Student: The target is a bacterial DUF985 domain-containing protein.

Target sequence: MSAPEPALPDDARRIVDTLGMQPHPEGGWYVETLRDPDPAGGRDRSTAIYYLLATGEHSHWHRVDAVEIWHWHAGSPLDLGVSVDGQSATTLLLGPDLANGQLPQGIVPEGAWQSARSTGQWTLVGCTVAPGFHFEGFELAPPDWSPGQG

Starting minibinder: MYYSLKELLKMVKKYGKYFLKSLFEAIKAASKASSKDSKKTVKKAFRTAKFYFRIFMVFLIWFLEELRKELQ

The two are predicted to dock like this:
Amino acid sequence: MSAPEPALPDDARRIVDTLGMQPHPEGGWYVETLRDPDPAGGRDRSTAIYYLLATGEHSHWHRVDAVEIWHWHAGSPLDLGVSVDGQSATTLLLGPDLANGQLPQGIVPEGAWQSARSTGQWTLVGCTVAPGFHFEGFELAPPDWSPGQG
Amino acid sequence: MYYSLKELLKMVKKYGKYFLKSLFEAIKAASKASSKDSKKTVKKAFRTAKFYFRIFMVFLIWFLEELRKELQ
């Protein structure tokens, strides 16, 4: 018996099915498209995913031990929260509408807190992490934490 | 799936511990609740436990699916 399925808009479900995406532990849906190993061994040089957030889904405040680049691809604009010091946050509106203050790319410095949510029904982005993502370098904030709330 | 059984097991253990610790604290808080402030603390504690349970379950499902592939 499967649990009731979260309500995804039809367009989002088609994207998830087409790209073969699966739920991510931090929220949303993802599929890894690149894991670029270092020929010398050790940590991968980079990783890339497609990532989808539907309305009501959140990428909760988390940080990684690498630079992360978000690329808007489709859907509604995305609110990307960034906090370098954990005390204050800026919000980047990721999307294609350059004339109205959107940028299709956002950069999160190594170790900075980040969060994300769609401003509409769904957003599809690409996320690249360099050096490559690994869960050992991933820190998820407690569920009620946000920058400045300590 | 691009994560090894070893890495997935590490995450299952990590978030399993977070879940159990937070659940135990929530149960302790509930057994001592006597005021409105105690009720808010209990609700927050159970939300935290639920949060970690969801994450734990995702990693557990990933681990079990990867284990099943290896047993085929």
């Amino acid at each position: 018996m499967s649990a009731p399925e979260p309500a995804l808009p039809d367009d989002a479900r088609r994207i998830v099915d087409t790209l073969g995406m699966q739920p991510h532990p931090e929220g949303g849906w993802y599929v890894e498209t690149l894991r670029d190993p270092d020929p010398a061994g050790g940590r991968d040089r980079s990783t890339a995913i497609y990532y989808l957030l539907a309305t009501g889904e959140h990428s909760h405040w988390h940080r990684v031990d690498a630079v992360e680049i978000w690329h808007w691809h489709a859907g509604s604009p995305l609110d990307l929260g960034v906090s370098v010091d954990g005390q204050s946050a800026t919000t980047l509106l990721l999307g294609p509408d350059l004339a109205n203050g959107q940028l299709p790319q956002g950069i999160v410095p190594e170790g900075a807190w980040q969060s994300a949510r769609s401003t509409g029904q769904w957003t599809l982005v690409g996320c690249t992490v360099a050096p490559g993502f690994h869960f050992e370098g991933f820190e998820l904030a407690p569920p009620d934490w946000s920058p400045g709330q300590g | 799936m691009y994560y090894s059984l070893k890495e997935l097991l590490k995450m299952v253990k990590k978030y399993g511990k977070y879940f159990l610790k937070s659940l135990f604290e929530a149960i302790k808080a509930a057994s001592k609740a006597s005021s409105k402030d105690s009720k808010k603390t209990v609700k927050k504690a159970f939300r935290t436990a639920k949060f970690y349970f969801r994450i734990f379950m995702v990693f557990l499902i990933w681990f079990l699916e990867e284990l099943r592939k290896e047993l085929q």

All structures and binding effects discussed here are computed predictions rather than measurements.

Would ordering K43A with T48S be expected to give me a better binder?

Tutor: Yes, a better one is predicted. Both sit in the binder's second helix, where position 43 makes no steady contact before or after. T48 rests on target P143, whereas the smaller serine only grazes P143 and D144. Binder R47 gains a salt bridge to target D144 and binder Y3 reaches target F133, although binder E7 loses its hydrogen bond to the target's F135 backbone. Neither replacement can take sole credit, and both enter the parent, our best design so far.

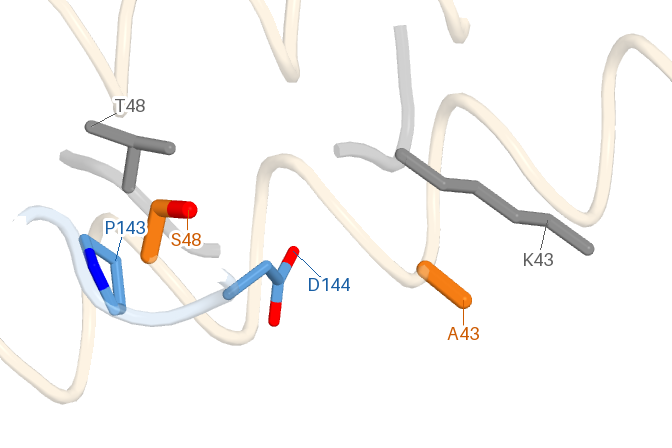
T48S and K43A with target P143 and D144, showing old side chains in gray, new ones in orange and target residues in blue. Dashes in these pictures mark polar contacts in a single prediction; a bond that most other predictions lack is treated as absent in the text.

Student: Would the F51W, I55V variant bind less well than this parent?

Tutor: Yes, less well, by prediction. In the second helix, tryptophan keeps F51's contacts with target H60, L140 and P143, while the shorter valine keeps target L140 but loses P25. The binder's R47 salt bridge disappears and its E7 hydrogen bond returns. The larger ring may fit less comfortably, but these contacts do not settle the cause.

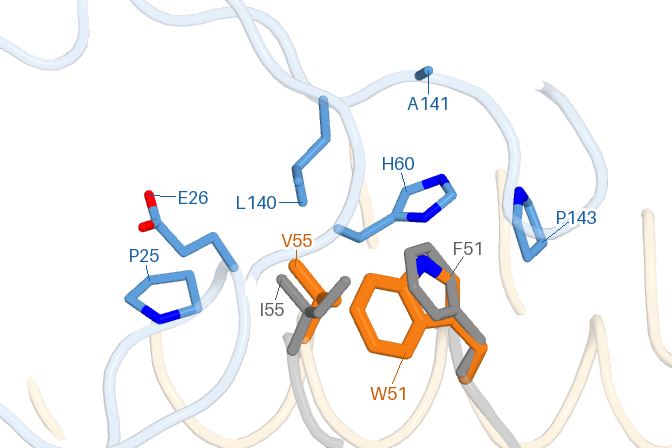
F51W and I55V with target P25, H60, L140 and P143.

Student: If we make Y3K, M11L and F51M, do we lose affinity?

Tutor: Yes, predicted affinity falls sharply. The parent's loop residue Y3 hydrogen-bonds to target R35 and lies against R35, F133 and F135. M11, in the binder's first helix, also meets F135. The variant removes two aromatic rings and puts a positive charge near the target's arginine, all plausible costs, but it has no reliable bound structure to inspect.

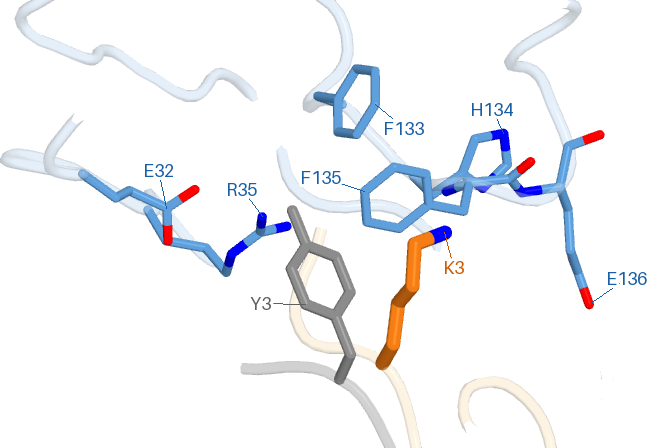
Y3K laid onto the parent's pose, with target R35, F133 and F135.

Student: What is the expected affinity change for Y3D with M11L?

Tutor: A large decrease, with no dependable placement on the target. Aspartate might seem a partner for target R35, but it cannot cover F133 and F135 as a ring does. Branched leucine may also suit F135 less well than flexible methionine.

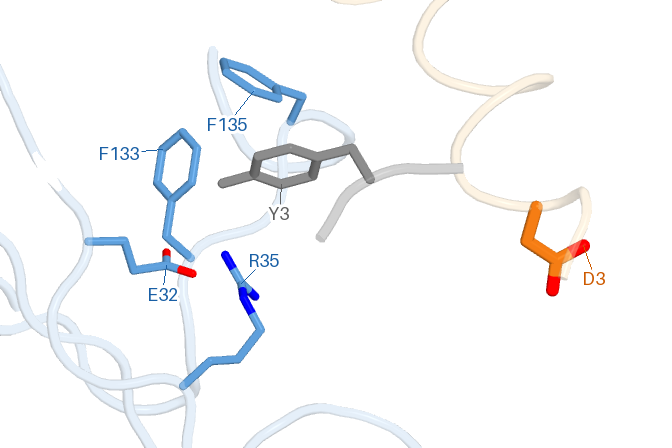
Y3D overlaid on the parent's pose, with target E32, R35, F133 and F135.

Student: Does Y3D with K44E impair binding?

Tutor: Yes, predicted binding is severely impaired, and the new contacts are uncertain. K44, in the binder's second helix, lies against target D144, so glutamate could be repelled there. Y3D again removes the ring, though its effect is not isolated.

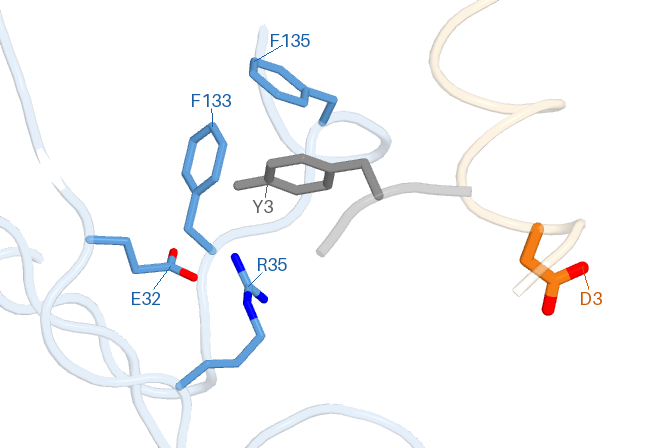
Y3D superimposed on the parent's pose beside target R35, F133 and F135.

Student: Would ordering K14T, K44L and I55A give me a better binder?

Tutor: No, a far worse one is predicted, without a convincing complex. In the parent, K14 only brushes target F138, K44 meets target D144, and I55 covers target P25 and L140. Alanine probably leaves that nonpolar patch underfilled, while leucine removes a positive charge beside D144.

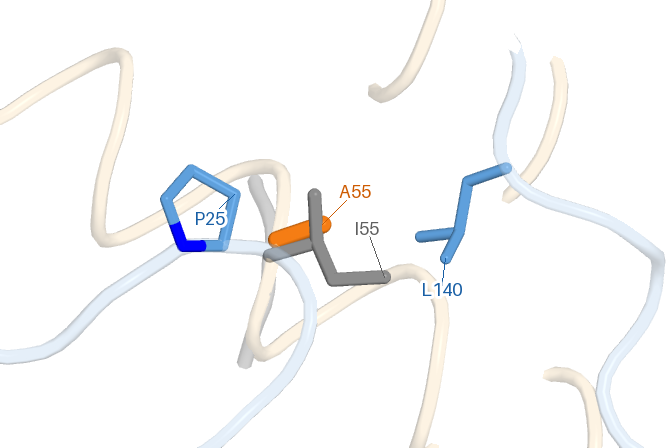
I55A with target P25 and L140.

Student: Would the M11S, Y52N variant bind less well than the parent?

Tutor: Yes, much less well in the prediction, which cannot place it reliably. Binder M11 contacts target F135, and Y52 on the second helix contacts target P143. Small polar side chains would probably cover those nonpolar rings poorly.

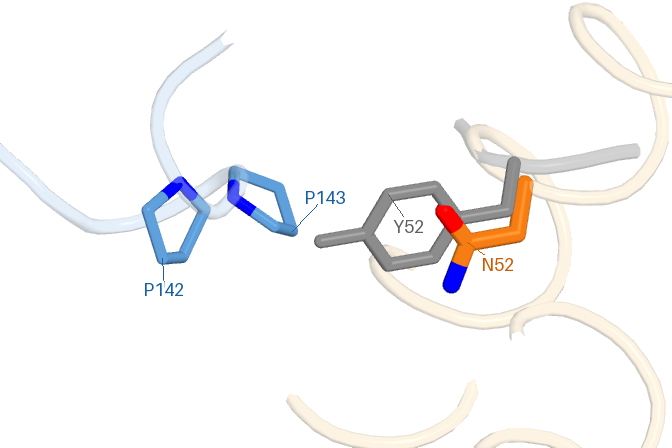
Y52N laid onto the parent's pose, with target P142 and P143.

Student: If we make R47I, F51Y and F59M, do we lose affinity?

Tutor: Yes, computed affinity falls steeply, and no clear binding mode emerges. Isoleucine cannot form R47's salt bridge to target D144. Tyrosine adds a hydroxyl where F51 meets target H60, L140 and P143, and F59M removes a second-helix ring from target P25 and F135. Any of these could contribute.

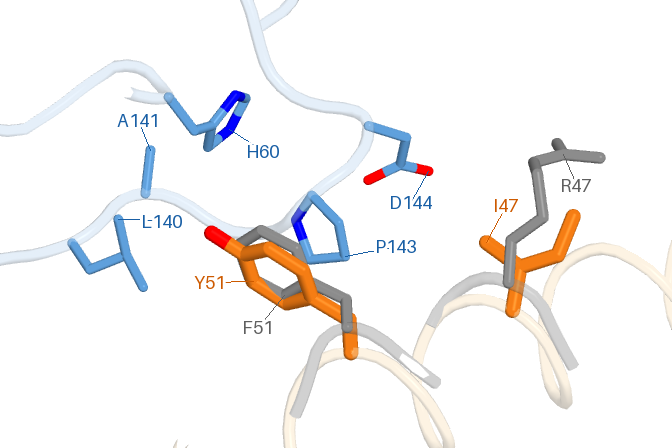
F51Y and R47I with target H60, L140, P143 and D144.

Student: What is the expected affinity change for Y3L with Y15F?

Tutor: A decrease. Leucine keeps none of Y3's steady contacts, suggesting that hydrophobicity alone is insufficient there. Y15, in the binder's first helix, rests on target L140, which phenylalanine only skims. The binder also loses Y2's contact with target E32 and R47's salt bridge.

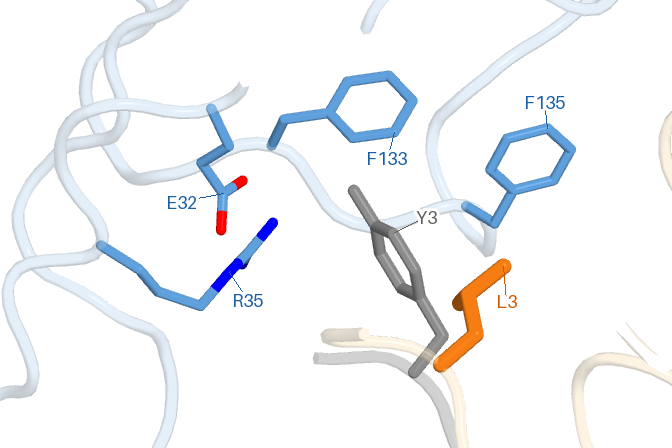
Y3L with target E32, R35, F133 and F135.

Student: Does Y2F with F24K impair binding?

Tutor: No, predicted binding is left about intact. In the binder's loop, F2 lies against target E32 and R35 just as Y2 does, so the hydroxyl seems dispensable. Position 24, in the first helix, has no lasting target contact either way. Target D144 switches its salt bridge from binder R47 to K44. With no clear gain, the parent stays.

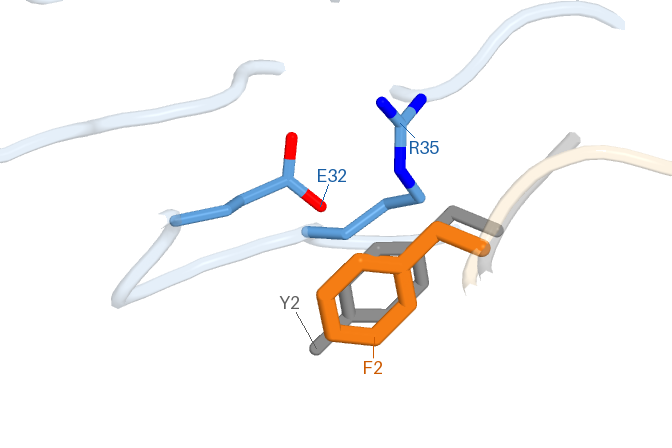
Y2F with target E32 and R35.

Student: Would ordering R47D, F51Y and Y52F give me a better binder?

Tutor: No, a much worse one is expected, with no trustworthy bound arrangement. R47D turns the partner of target D144 into a like charge, which probably repels it. The other replacements add one hydroxyl and remove another near target P143, with effects we cannot separate.

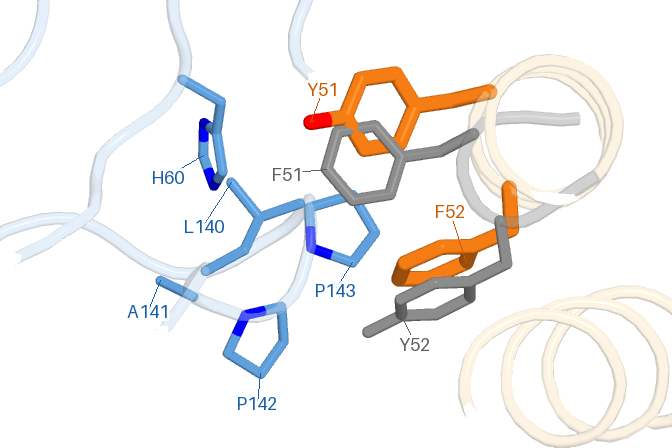
F51Y and Y52F with target H60, L140, P142 and P143.

Student: Would the Y2F, Y15A variant bind less well than the parent?

Tutor: Yes, far less well by prediction, and its position on the target is unresolved. Since Y2F is tolerated alongside F24K, suspicion falls on Y15A. Alanine is probably too short to reach target L140 as tyrosine does.

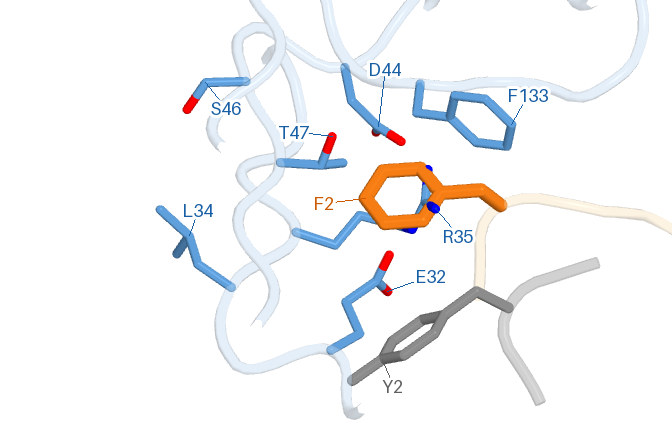
Y2F overlaid on the parent's pose, with target E32, R35 and F133.

Student: If we make M11F, Y15M and R47S, do we lose affinity?

Tutor: Yes, modelled affinity drops greatly. These binder positions meet target F135, L140 and D144, respectively. Phenylalanine may crowd the first, methionine offers the second no flat ring, and serine cannot form a salt bridge with the third. Without a credible complex, the cause stays open.

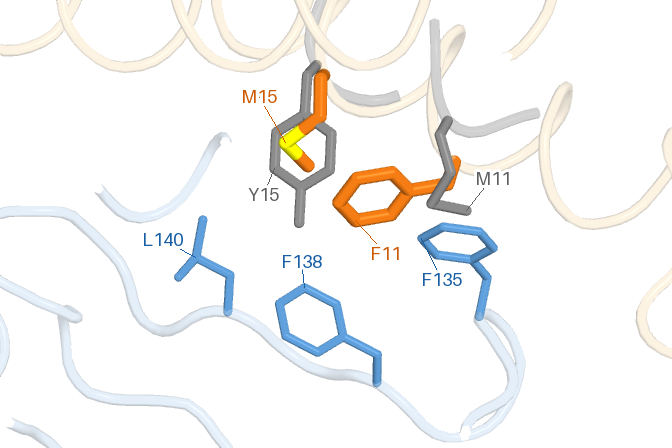
M11F and Y15M with target F135, F138 and L140.

Student: What is the expected affinity change for F51Y with W62H?

Tutor: A large decrease, with no settled binding geometry. W62, in the binder's second helix, spans target P25, Y30 and F135. Smaller, more polar histidine may suit those rings poorly, and the hydroxyl added at binder position 51 may be costly to bury.

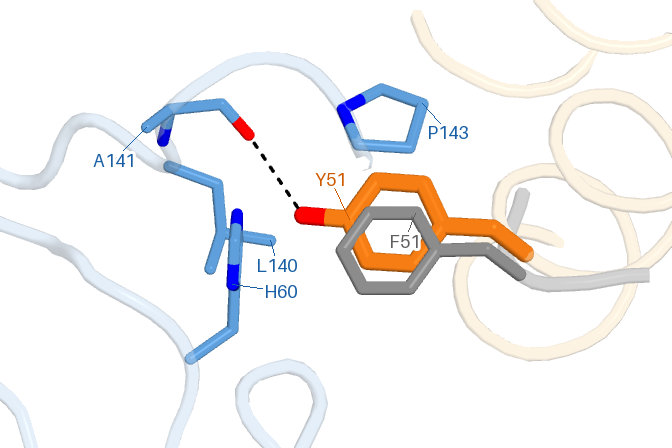
F51Y with target H60, L140, A141 and P143.

Student: Does F51Y with I55L impair binding?

Tutor: Yes, predicted binding is badly impaired, leaving the new contacts unknown. Every variant containing F51Y fares far worse, which casts suspicion on its hydroxyl, but it never appears alone. Leucine's different branching could also disturb I55's fit against target P25 and L140.

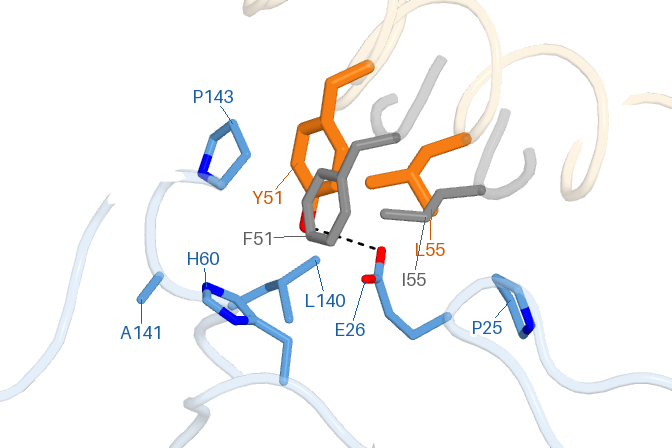
F51Y and I55L with target P25, H60, L140 and P143.

Student: Would ordering S31A, I55V and V58I give me a better binder?

Tutor: Yes, a better one is predicted. On the second helix, V58 touches target P25, and the longer isoleucine reaches P23 too. V55 again keeps target L140 and loses P25, while first-helix position 31 makes no steady contact either way. Binder E7 regains its hydrogen bond, and binder W62 reaches target Q22. Wider coverage of the prolines may help, though no replacement is isolated. The result also points to F51W as the likelier liability in the earlier I55V pairing. All three replacements join the parent.

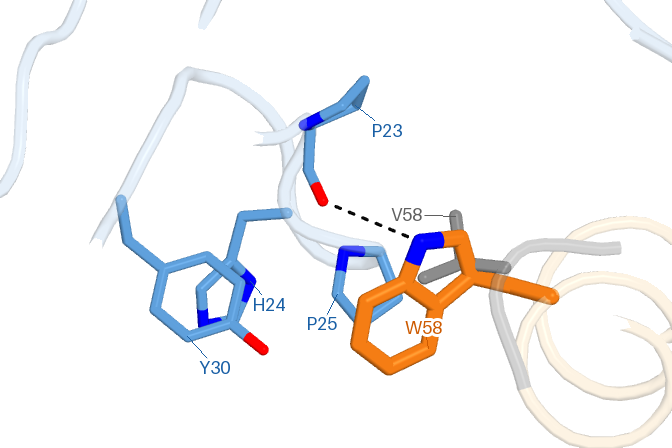
V58W with target P23, H24, P25 and Y30.

Student: Going back to the preceding parent, with only K43A and T48S, would Y52E with V58W bind less well than that design?

Tutor: Yes, far less well in the prediction, with no reliable placement. This variant precedes the S31A, I55V, V58I combination and is not carried forward. Glutamate trades the ring against target P143 for a charge, and tryptophan may be too bulky beside target P25. The modest enlargement to I58, retained in the current parent, appears easier to accommodate.

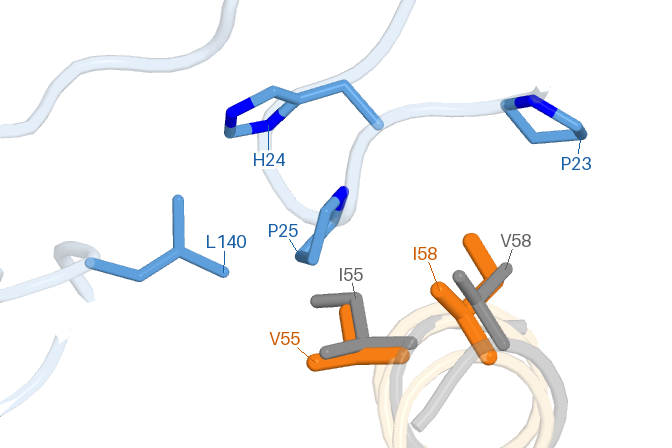
V58I and I55V with target P23, H24, P25 and L140.

Student: If we make E7Q and W62M in the current parent, do we lose affinity?

Tutor: No, we gain predicted affinity. In the first helix, Q7 keeps E7's contact and backbone hydrogen bond with target F135 and adds target E136, perhaps because a neutral amide avoids repulsion. M62 keeps target P25, Y30 and F135 but gives up Q22. Binder I58 gains target H24, while binder Y3 loses its hydrogen bond to target R35. Both replacements are kept, and their contributions cannot be separated.

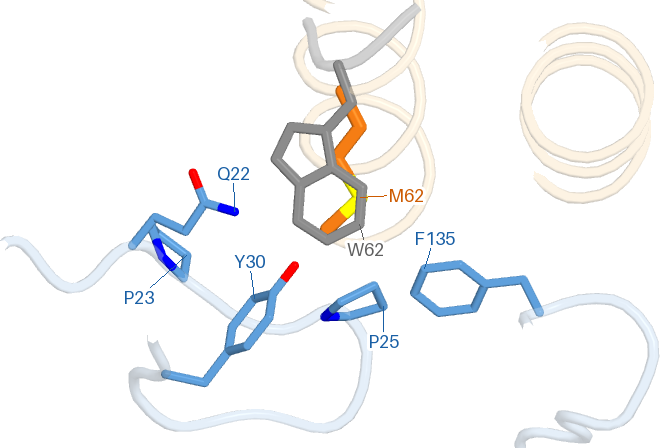
W62M with target Q22, P25, Y30 and F135.

Student: Which design is best overall?

Tutor: The one carrying E7Q, S31A, K43A, T48S, I55V, V58I and W62M. It has a confidently modelled interface and is predicted to bind far better than the start.

Final sequence: MYYSLKQLLKMVKKYGKYFLKSLFEAIKAAAKASSKDSKKTVAKAFRSAKFYFRVFMIFLIMFLEELRKELQ

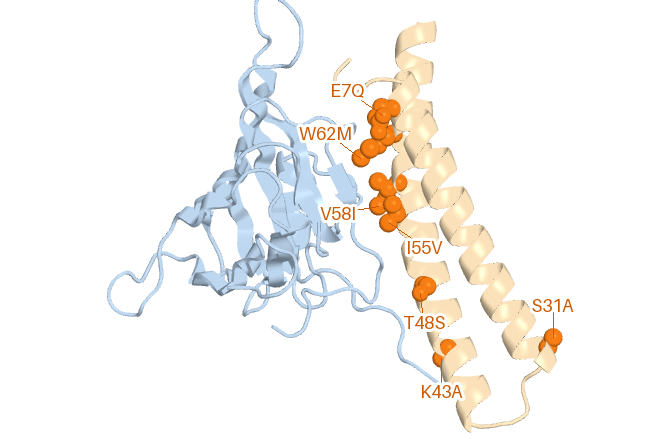
The final complex, with the target pale blue, the binder pale orange and side chains that differ from the start as orange spheres.

Student: What does this target want from a binder?

Tutor: The predictions favor nonpolar coverage of three patches. Around target F133 and F135, the binder uses an aromatic Y3, a flexible M11 and F59. Around target L140 and P143, it uses the rings of Y15, F51 and Y52, with valine or isoleucine at 55. Around target P23, P25 and Y30, it uses medium-sized I58 and M62, helped by F59.

The favored polar contacts are binder Q7 with the target's F135 backbone, binder R54 with the target's H24 and P25 backbone, and a positive binder side chain, K44 or R47, beside target D144.

The predictions argue against removing the rings at binder positions 3, 15 and 52, enlarging F51, or placing acids near target D144. Those warnings are inferences, since every variant combines replacements.